# A helical minibinder against a DUF222 protein

The target is a DUF222 domain-containing protein from Acidobacteriota, and the starting design is an 81-residue minibinder.

Target sequence: MSQPHDPFQNLPDSARLWLVALDRPLSGEARARLQEGMEAILGQWRHKGHAYQGAFALVRDRILAVAEPDLASAPSGCAIDGMLRKVRHLVAGLDLGEVDAASAVLVDAGGLRAVPKAELEARLQDGSLGPDTPVLDLSLYTVGDLRAGKLEAPLARTWIGRKFKVA

Starting design: SPLADFLAEFRARYAANRGILSAAERAQLREAFGTVNDASRRAAEAGALTEDKSDELFFQLSSVERELEELIEKNRRALAQ

In silico complex, binder last:
């Protein structure tokens, strides 16, 4: 399959990526307000008087992907946490919920469906989730991973498979 | 614990492949791994390594593992050319 249109085309493959899964898909006014707020957050981001060249996209109408350029000196964890707190406040201010990153987000014909982390072990034991179950890998680290199509993966190849030792 | 096992497995995988990573790549991986490892150690020493904290760190380490595996694949591909 040819590579999808790249919302992060001005960033290298090594650029850091963060994924925030929303509790429902966005369209219309809610999508427009999220885009406006994200533009404001990223447009105000400064380091030593210089604007960061960060970017964002809404993947599958529901996964907010935020990317920051790979800097010669890594930004502090506090600077990254500050940006993510602003993003989460924006999300909450739009009456959107965030899916816990440690949940499973299943991919099926009806779209994306979250399974709470408290249910994961039981569903792996009863077989309703298995090693080949398609899920989103919300632990992606770089823009390069996203470009390579690694967001959707078999459950066994994600952190869930490692944690629960699913072959 | 699953987190302790994962930290140990990451160290072993990194050590086995350290020789094909550049100095910059090694520094990048050491910083990312060190953040997770230090947080895990401090939480354990303070008696604050709850199941939720352990899951958070496990998730973060999964991201670092993906970075390691991408760098290994990239560098092996470059050597094959």
């Amino acid at each position: 399959m040819s590579q999808p249109h790249d919302p992060f085309q001005n960033l290298p493959d090594s650029a850091r990526l963060w994924l925030v899964a929303l509790d429902r898909p966005l369209s219309g006014e809610a999508r427009a307000r999220l885009q406006e707020g994200m533009e404001a957050i990223l447009g105000q981001w400064r380091h030593k008087g210089h604007a960061y060249q960060g970017a964002f996209a809404l993947v599958r109408d529901r996964i907010l992907a935020v990317a920051e350029p790979d800097l010669a000196s890594a930004p502090s964890g506090c600077a990254i946490d500050g940006m993510l707190r602003k993003v989460r406040h924006l999300v909450a201010g739009l009456d959107l919920g965030e899916v816990d990153a440690a949940s499973a987000v299943l991919v099926d014909a009806g779209g994306l469906r979250a399974v709470p982390k408290a249910e994961l072990e039981a569903r792996l034991q009863d077989g309703s989730l298995g090693p080949d179950t398609p899920v989103l890998d919300l632990s992606l680290y770089t823009v390069g991973d996203l470009r390579a199509g690694k967001l959707e993966a078999p459950l066994a190849r994600t952190w869930i498979g490692r944690k629960f030792k699913v072959a | 614990s699953p987190l302790a096992d994962f930290l140990a497995e990451f160290r072993a995988r990194y050590a086995a492949n350290r020789g094909i990573l550049s100095a910059a790549e090694r520094a990048q991986l050491r910083e990312a791994f060190g953040t997770v490892n230090d947080a895990s150690r401090r939480a354990a020493e303070a008696g604050a390594l709850t199941e939720d904290k352990s899951d958070e760190l496990f998730f973060q380490l999964s991201s670092v593992e993906r970075e390691l595996e991408e760098l290994i694949e990239k560098n092996r591909r470059a050597l094959a050319q």

Every structure and every shift in binding described here is a computational prediction, with nothing measured in the lab.

The binder sits mainly on its third helix. Its Phe58, Phe59 and Ser62 gather around target Trp159, while its Asp52 and Asp55 pair with target Lys117. Farther along, binder Glu65 meets target Arg162, and binder Arg66, Glu67 and Glu70 face the target stretch from Asp137 to Asp145. From the binder's first helix, Phe6 and Glu9 also reach Arg162.

## Candidate 1: F59K/E65Y

F59K/E65Y makes little difference to predicted binding. Lys59 keeps the phenylalanine's contacts with target Leu138, Ser139 and Trp159, and hydrogen bonds to the backbone of target Ala101. Tyr65 still leans on target Arg162 but cannot form the salt bridge. Lysine's long hydrocarbon stem may stand in for the ring, though the changes could also offset each other. The starting design remains the baseline.

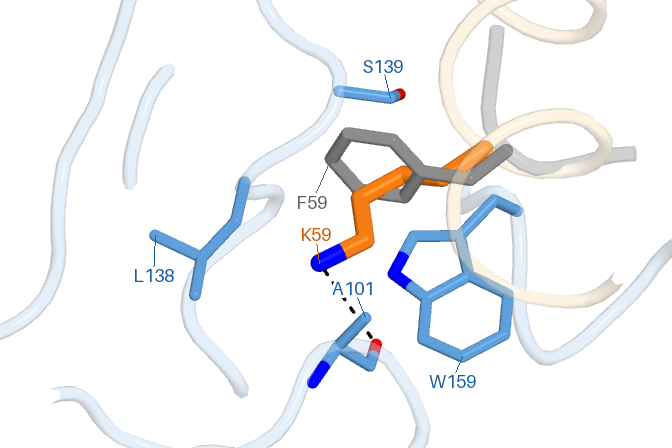
F59K beside target Ala101, Leu138, Ser139 and Trp159, with the old side chain gray, the new one orange and target residues blue. Here and below, any dashes link polar atoms that lie close in one sampled model; some don't hold up in repeat predictions, and the text doesn't count them.

## Candidate 2: R66N

Here R66N is modeled, and it appears to leave binding essentially unaffected. Arg66 forms salt bridges with target Asp137 and Asp145 and rests on target Leu140. The shorter asparagine instead hydrogen bonds to the side chain and backbone of target Ser139. This looks like an even exchange of polar contacts, and it is not carried forward.

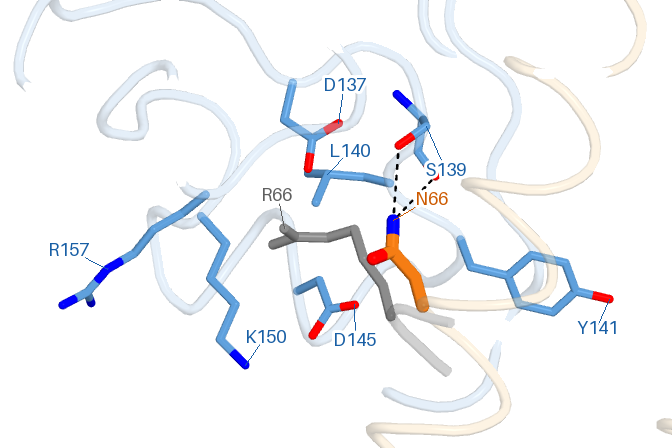
R66N among target residues including Asp137, Ser139, Leu140 and Asp145.

## Candidate 3: D5W/D55W

With D5W/D55W, predicted affinity falls sharply. In the baseline, binder Asp5 only grazes target Lys165, whereas Asp55 bridges target Lys117 and Lys163. The variant cannot be placed reliably, so its contacts are unknown. Putting a bulky neutral ring between the lysines is a plausible cause, but Trp5 may contribute too.

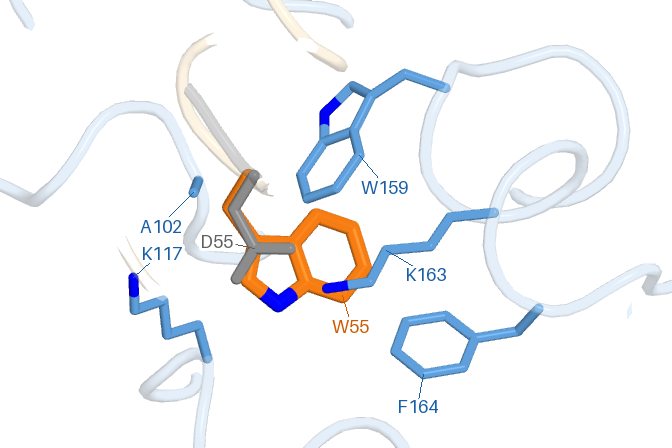
D55W, with the variant laid onto the earlier design's pose, near target Ala102, Lys117, Trp159 and Lys163.

## Candidate 4: D55E

D55E makes predicted binding weaker. Glutamate keeps the charge that pairs with target Lys117 and Lys163 and adds only a methylene, yet the model yields no trustworthy arrangement of the complex. The inference is that this site cares about reach as well as charge. Asp55 stays.

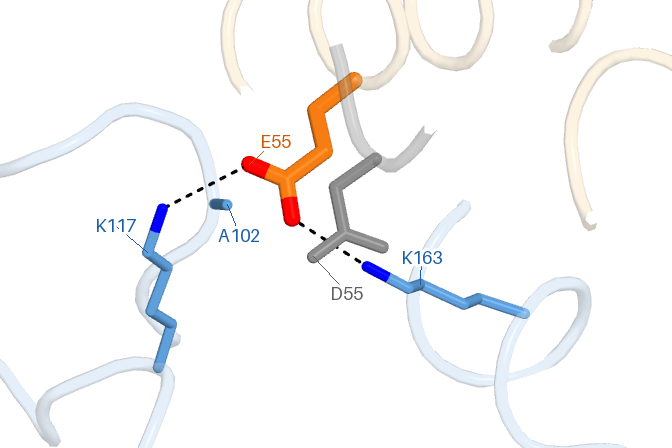
D55E beside target Ala102, Lys117 and Lys163.

## Candidate 5: E70N

The change modeled here is E70N, and it appears to enhance binding. Glu70 holds a negative charge close to target Asp145, whereas the neutral amide of Asn70 hydrogen bonds to it, probably turning a repulsion into an attraction. Nearby, binder Arg66 loses its salt bridge to Asp145 but rests against it. The E70N design becomes the baseline.

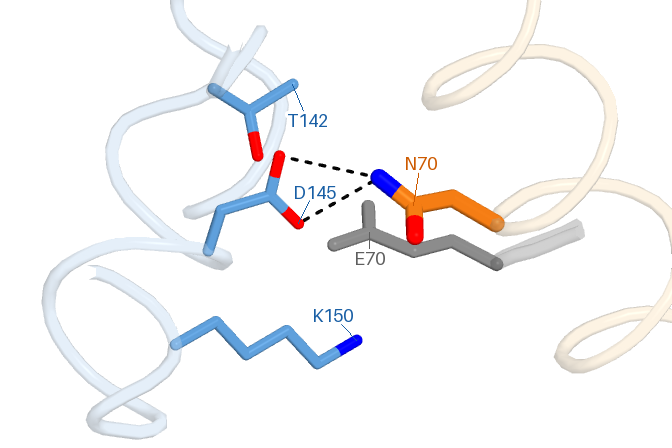
E70N beside target Thr142, Asp145 and Lys150.

## Candidate 6: E65K/E67M

When the binder takes E65K/E67M, its computed affinity drops. Met67 lies against target Tyr141 as the glutamate does, but Lys65 replaces a salt bridge to target Arg162 with a positive charge beside it. That repulsion is the likelier explanation, although neither change is tested alone. A new pairing of binder Glu51 with target Lys117 does not make up the difference.

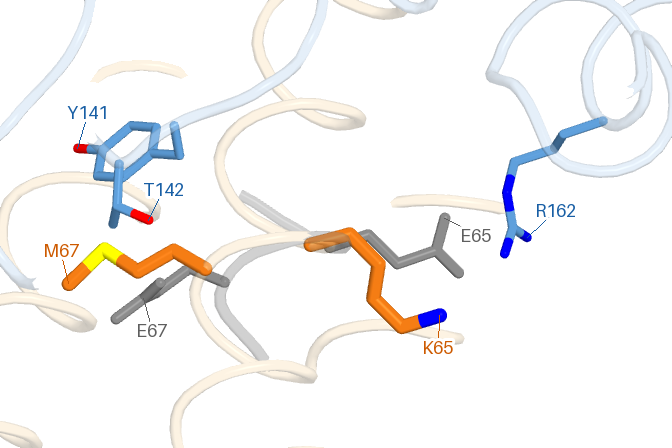
E65K/E67M with target Tyr141, Thr142 and Arg162.

## Candidate 7: N70W

N70W weakens binding in the prediction. The indole finds contacts with target Ser14, Tyr141 and Thr142, but the hydrogen bond to target Asp145 goes, as does one from binder Ser63 to the backbone of target Ser139. The added bulk seems to disturb polar contacts that are worth more than the surface it covers.

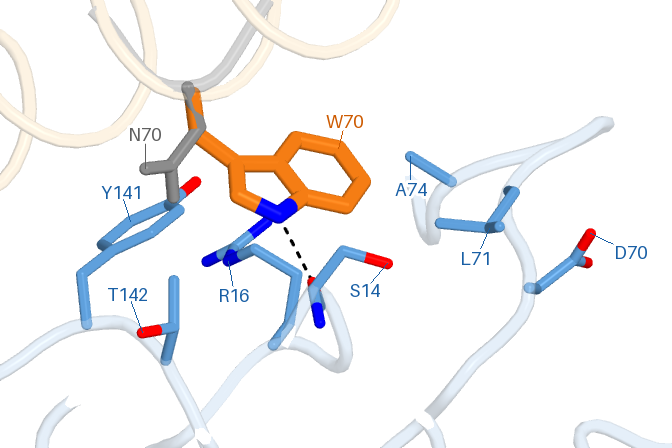
N70W, with the old binder laid onto the new pose, near target Ser14, Arg16, Tyr141 and Thr142.

## Candidate 8: S63N

Modeling S63N suggests that it impairs binding. Asn63 still touches target Ser139 but lacks the serine's hydrogen bond to that residue's backbone. Although binder Glu67 gains a hydrogen bond to target Tyr141, a small hydroxyl probably fits better this close to the target's main chain. Ser63 is retained.

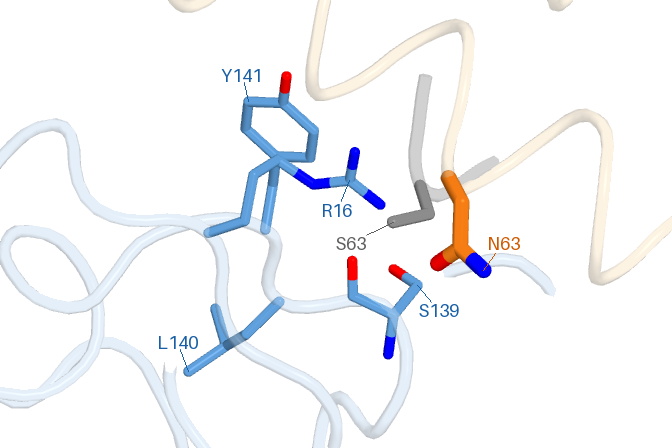
S63N beside target Arg16, Ser139, Leu140 and Tyr141.

## Candidate 9: F58Q/S63M

With F58Q/S63M in place, expected affinity falls steeply. Phe58 lies across target Trp159, Arg162 and Lys163, and the polar Gln58 keeps only Trp159. Met63 touches target Ser139 without the backbone hydrogen bond. The binder's first helix gains contacts, while its Asp52 loses target Lys117. Poorer hydrophobic packing and the missing hydroxyl may both matter.

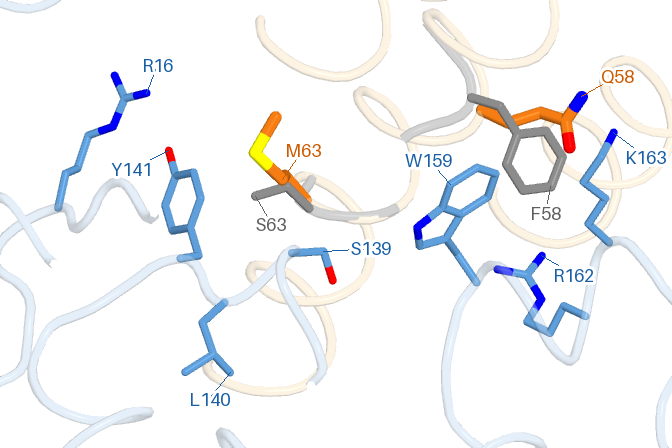
F58Q/S63M with target residues including Ser139, Trp159, Arg162 and Lys163.

## Candidate 10: A32E/S63N

A32E/S63N makes modeled binding weaker. On the binder's second helix, Ala32 only brushes target Tyr141, and Glu32 stays at the fringe of Tyr141 and target Arg16. Asn63 again gives up the hydrogen bond to the backbone of target Ser139. Since S63N is unfavorable alone, it could account for the result, with no evident rescue from Glu32.

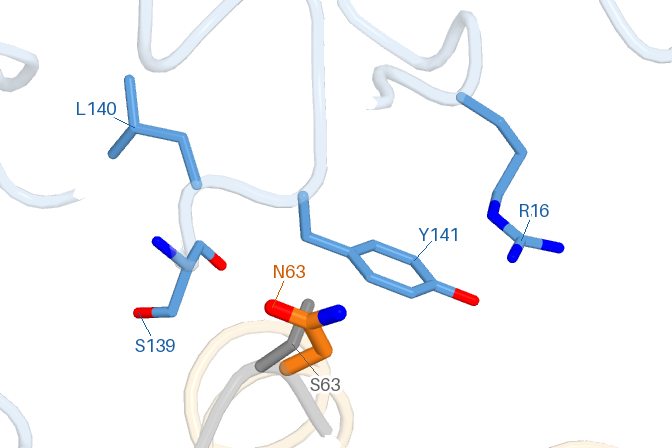
The S63N change of this candidate, with target Arg16, Ser139, Leu140 and Tyr141.

## Candidate 11: F6D

In this case F6D is modeled, and it appears to impair binding severely. Phe6 rests against target Arg162. An aspartate might be expected to pair with that arginine, but no dependable pose emerges to inspect. The ring may be needed to cover the arginine or to support the binder's own helical packing. The baseline still carries only E70N.

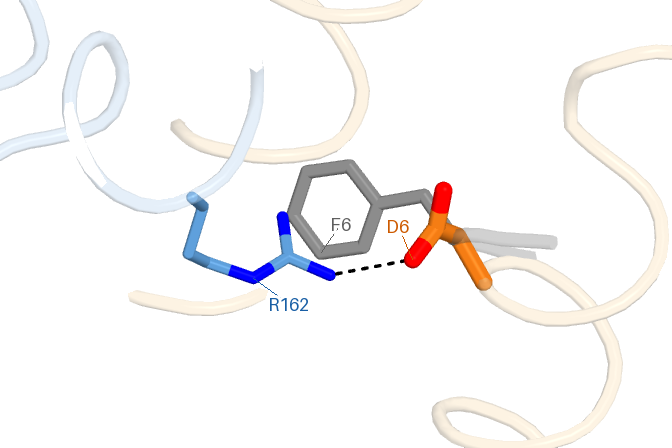
F6D beside target Arg162.

## Candidate 12: R66H/E67H

With R66H/E67H, predicted affinity rises substantially. Arg66 pairs with target Asp137 but also sits near the positive charge of target Lys150. His66 avoids that repulsion, hydrogen bonds to target Asp137 and Ser139, and keeps contact with Leu140. His67, like the glutamate, lies against target Tyr141.

Binder Ser62 also gains a hydrogen bond to Ser139, and binder Asp5 a salt bridge to target Lys165. Compact, largely neutral rings seem to suit this loop, though the credit cannot be divided between them. Both enter the baseline.

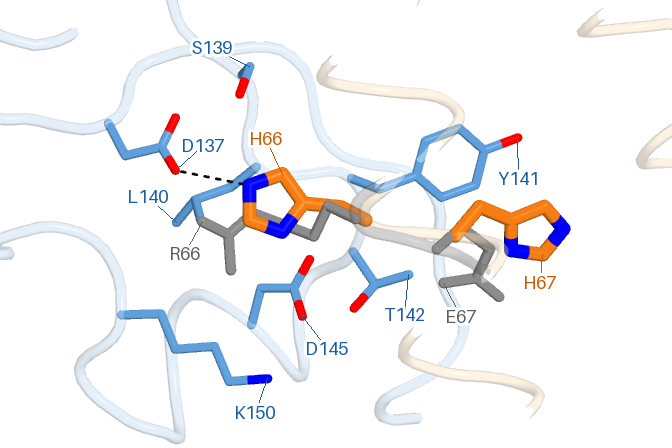
R66H/E67H with target residues including Asp137, Ser139, Leu140, Tyr141 and Lys150.

## Candidate 13: S62A/H66N

S62A/H66N weakens predicted binding. Ala62 still meets target Trp159 but has no hydroxyl to offer target Ser139. Asn66 hydrogen bonds to Ser139 while giving up the histidine's contacts with target Asp137 and Leu140, and binder Asp5 loses its bridge to target Lys165. Either change could be responsible, and neither is kept.

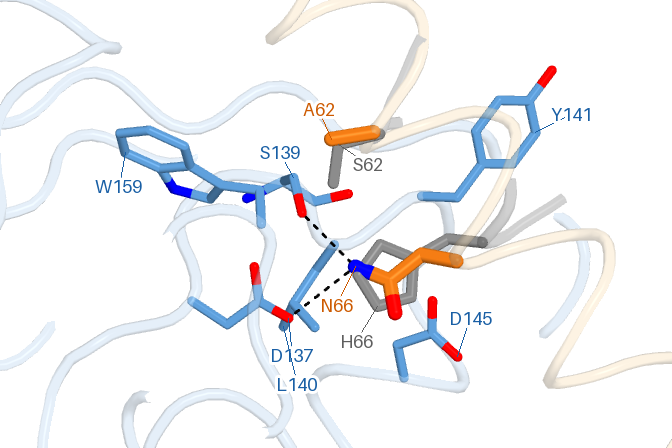
S62A/H66N with target residues including Asp137, Ser139, Leu140 and Trp159.

## Candidate 14: F58M

When F58M is modeled, binding appears to improve. Methionine keeps the contacts with target Trp159 and Lys163 and lets go of target Arg162. Binder Phe6 now reaches Trp159 and Lys163 as well, and binder Glu51 pairs with Lys163. A flexible chain may make room for Phe6, but the same Phe6 contacts appear with F58Q/S63M, so they are not sufficient. Keeping position 58 hydrophobic, or Ser63 intact, may be the difference. Met58 joins the baseline.

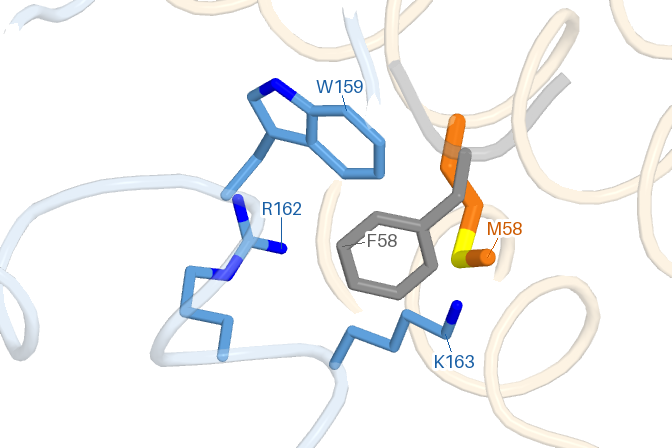
F58M beside target Trp159, Arg162 and Lys163.

## Candidate 15: H66D/H67L

With H66D/H67L, computed affinity falls a long way. Asp66 hydrogen bonds to the backbone of target Tyr141, but loses the histidine's bond to target Asp137 and brings a negative charge near target Asp145. Leu67 maintains contact with Tyr141. An acid in an already acidic patch is the likelier problem, though losing the ring at 67 may add to it. Both histidines stay.

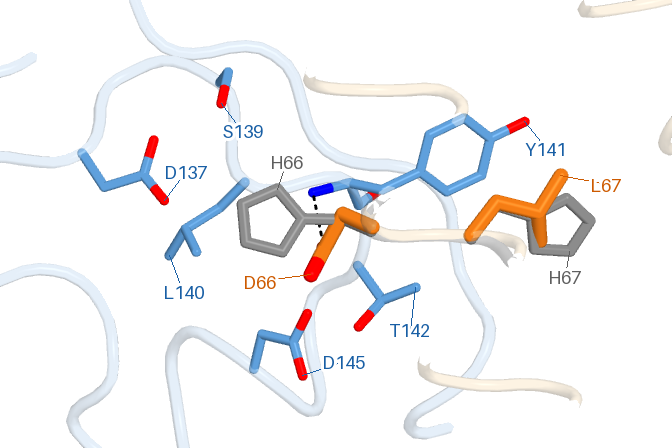
H66D/H67L with target residues including Asp137, Tyr141 and Asp145.

## The resulting design

The best design overall is candidate 14, which carries F58M/R66H/E67H/N70 in place of the starting residues, the asparagine coming from E70N. It has a confidently modeled interface and is predicted to bind far better than the start.

Final sequence: SPLADFLAEFRARYAANRGILSAAERAQLREAFGTVNDASRRAAEAGALTEDKSDELMFQLSSVEHHLENLIEKNRRALAQ

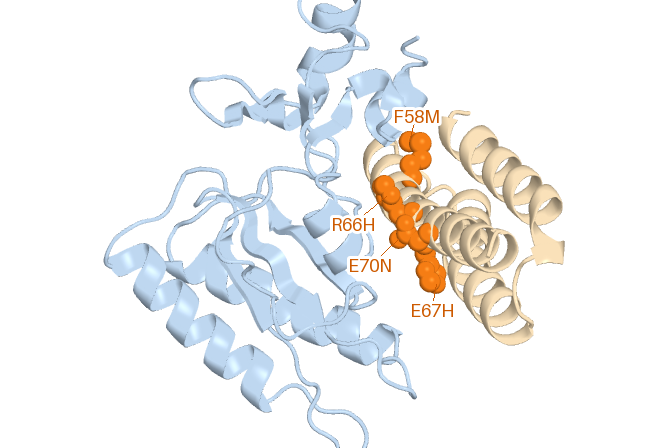
The whole final complex, with the target pale blue, the binder pale orange and side chains that differ from the start as orange spheres.

## What this target wants from a binder

Around target Trp159, the predictions favor hydrophobic side chains: binder Phe6, Met58 and Phe59, although lysine at 59 is tolerated alongside Tyr65. The surrounding basic residues of the target, Lys117, Arg162, Lys163 and Lys165, are met by acids at binder positions 5, 9, 51, 52, 55 and 65, with aspartate preferred over glutamate at 55.

Along the target stretch from Asp137 to Asp145, they favor compact, neutral polar groups. Binder Ser62 and Ser63 hydrogen bond to target Ser139, His66 to target Asp137, and Asn70 to target Asp145, while His67 lies against target Tyr141.

They disfavor aspartate at binder position 6, a larger replacement for Ser63, and glutamate or tryptophan at 70. Less certainly, since the evidence comes from paired changes, they also argue against tryptophan at 55, glutamine at 58, a positive charge at 65 and a negative charge at 66.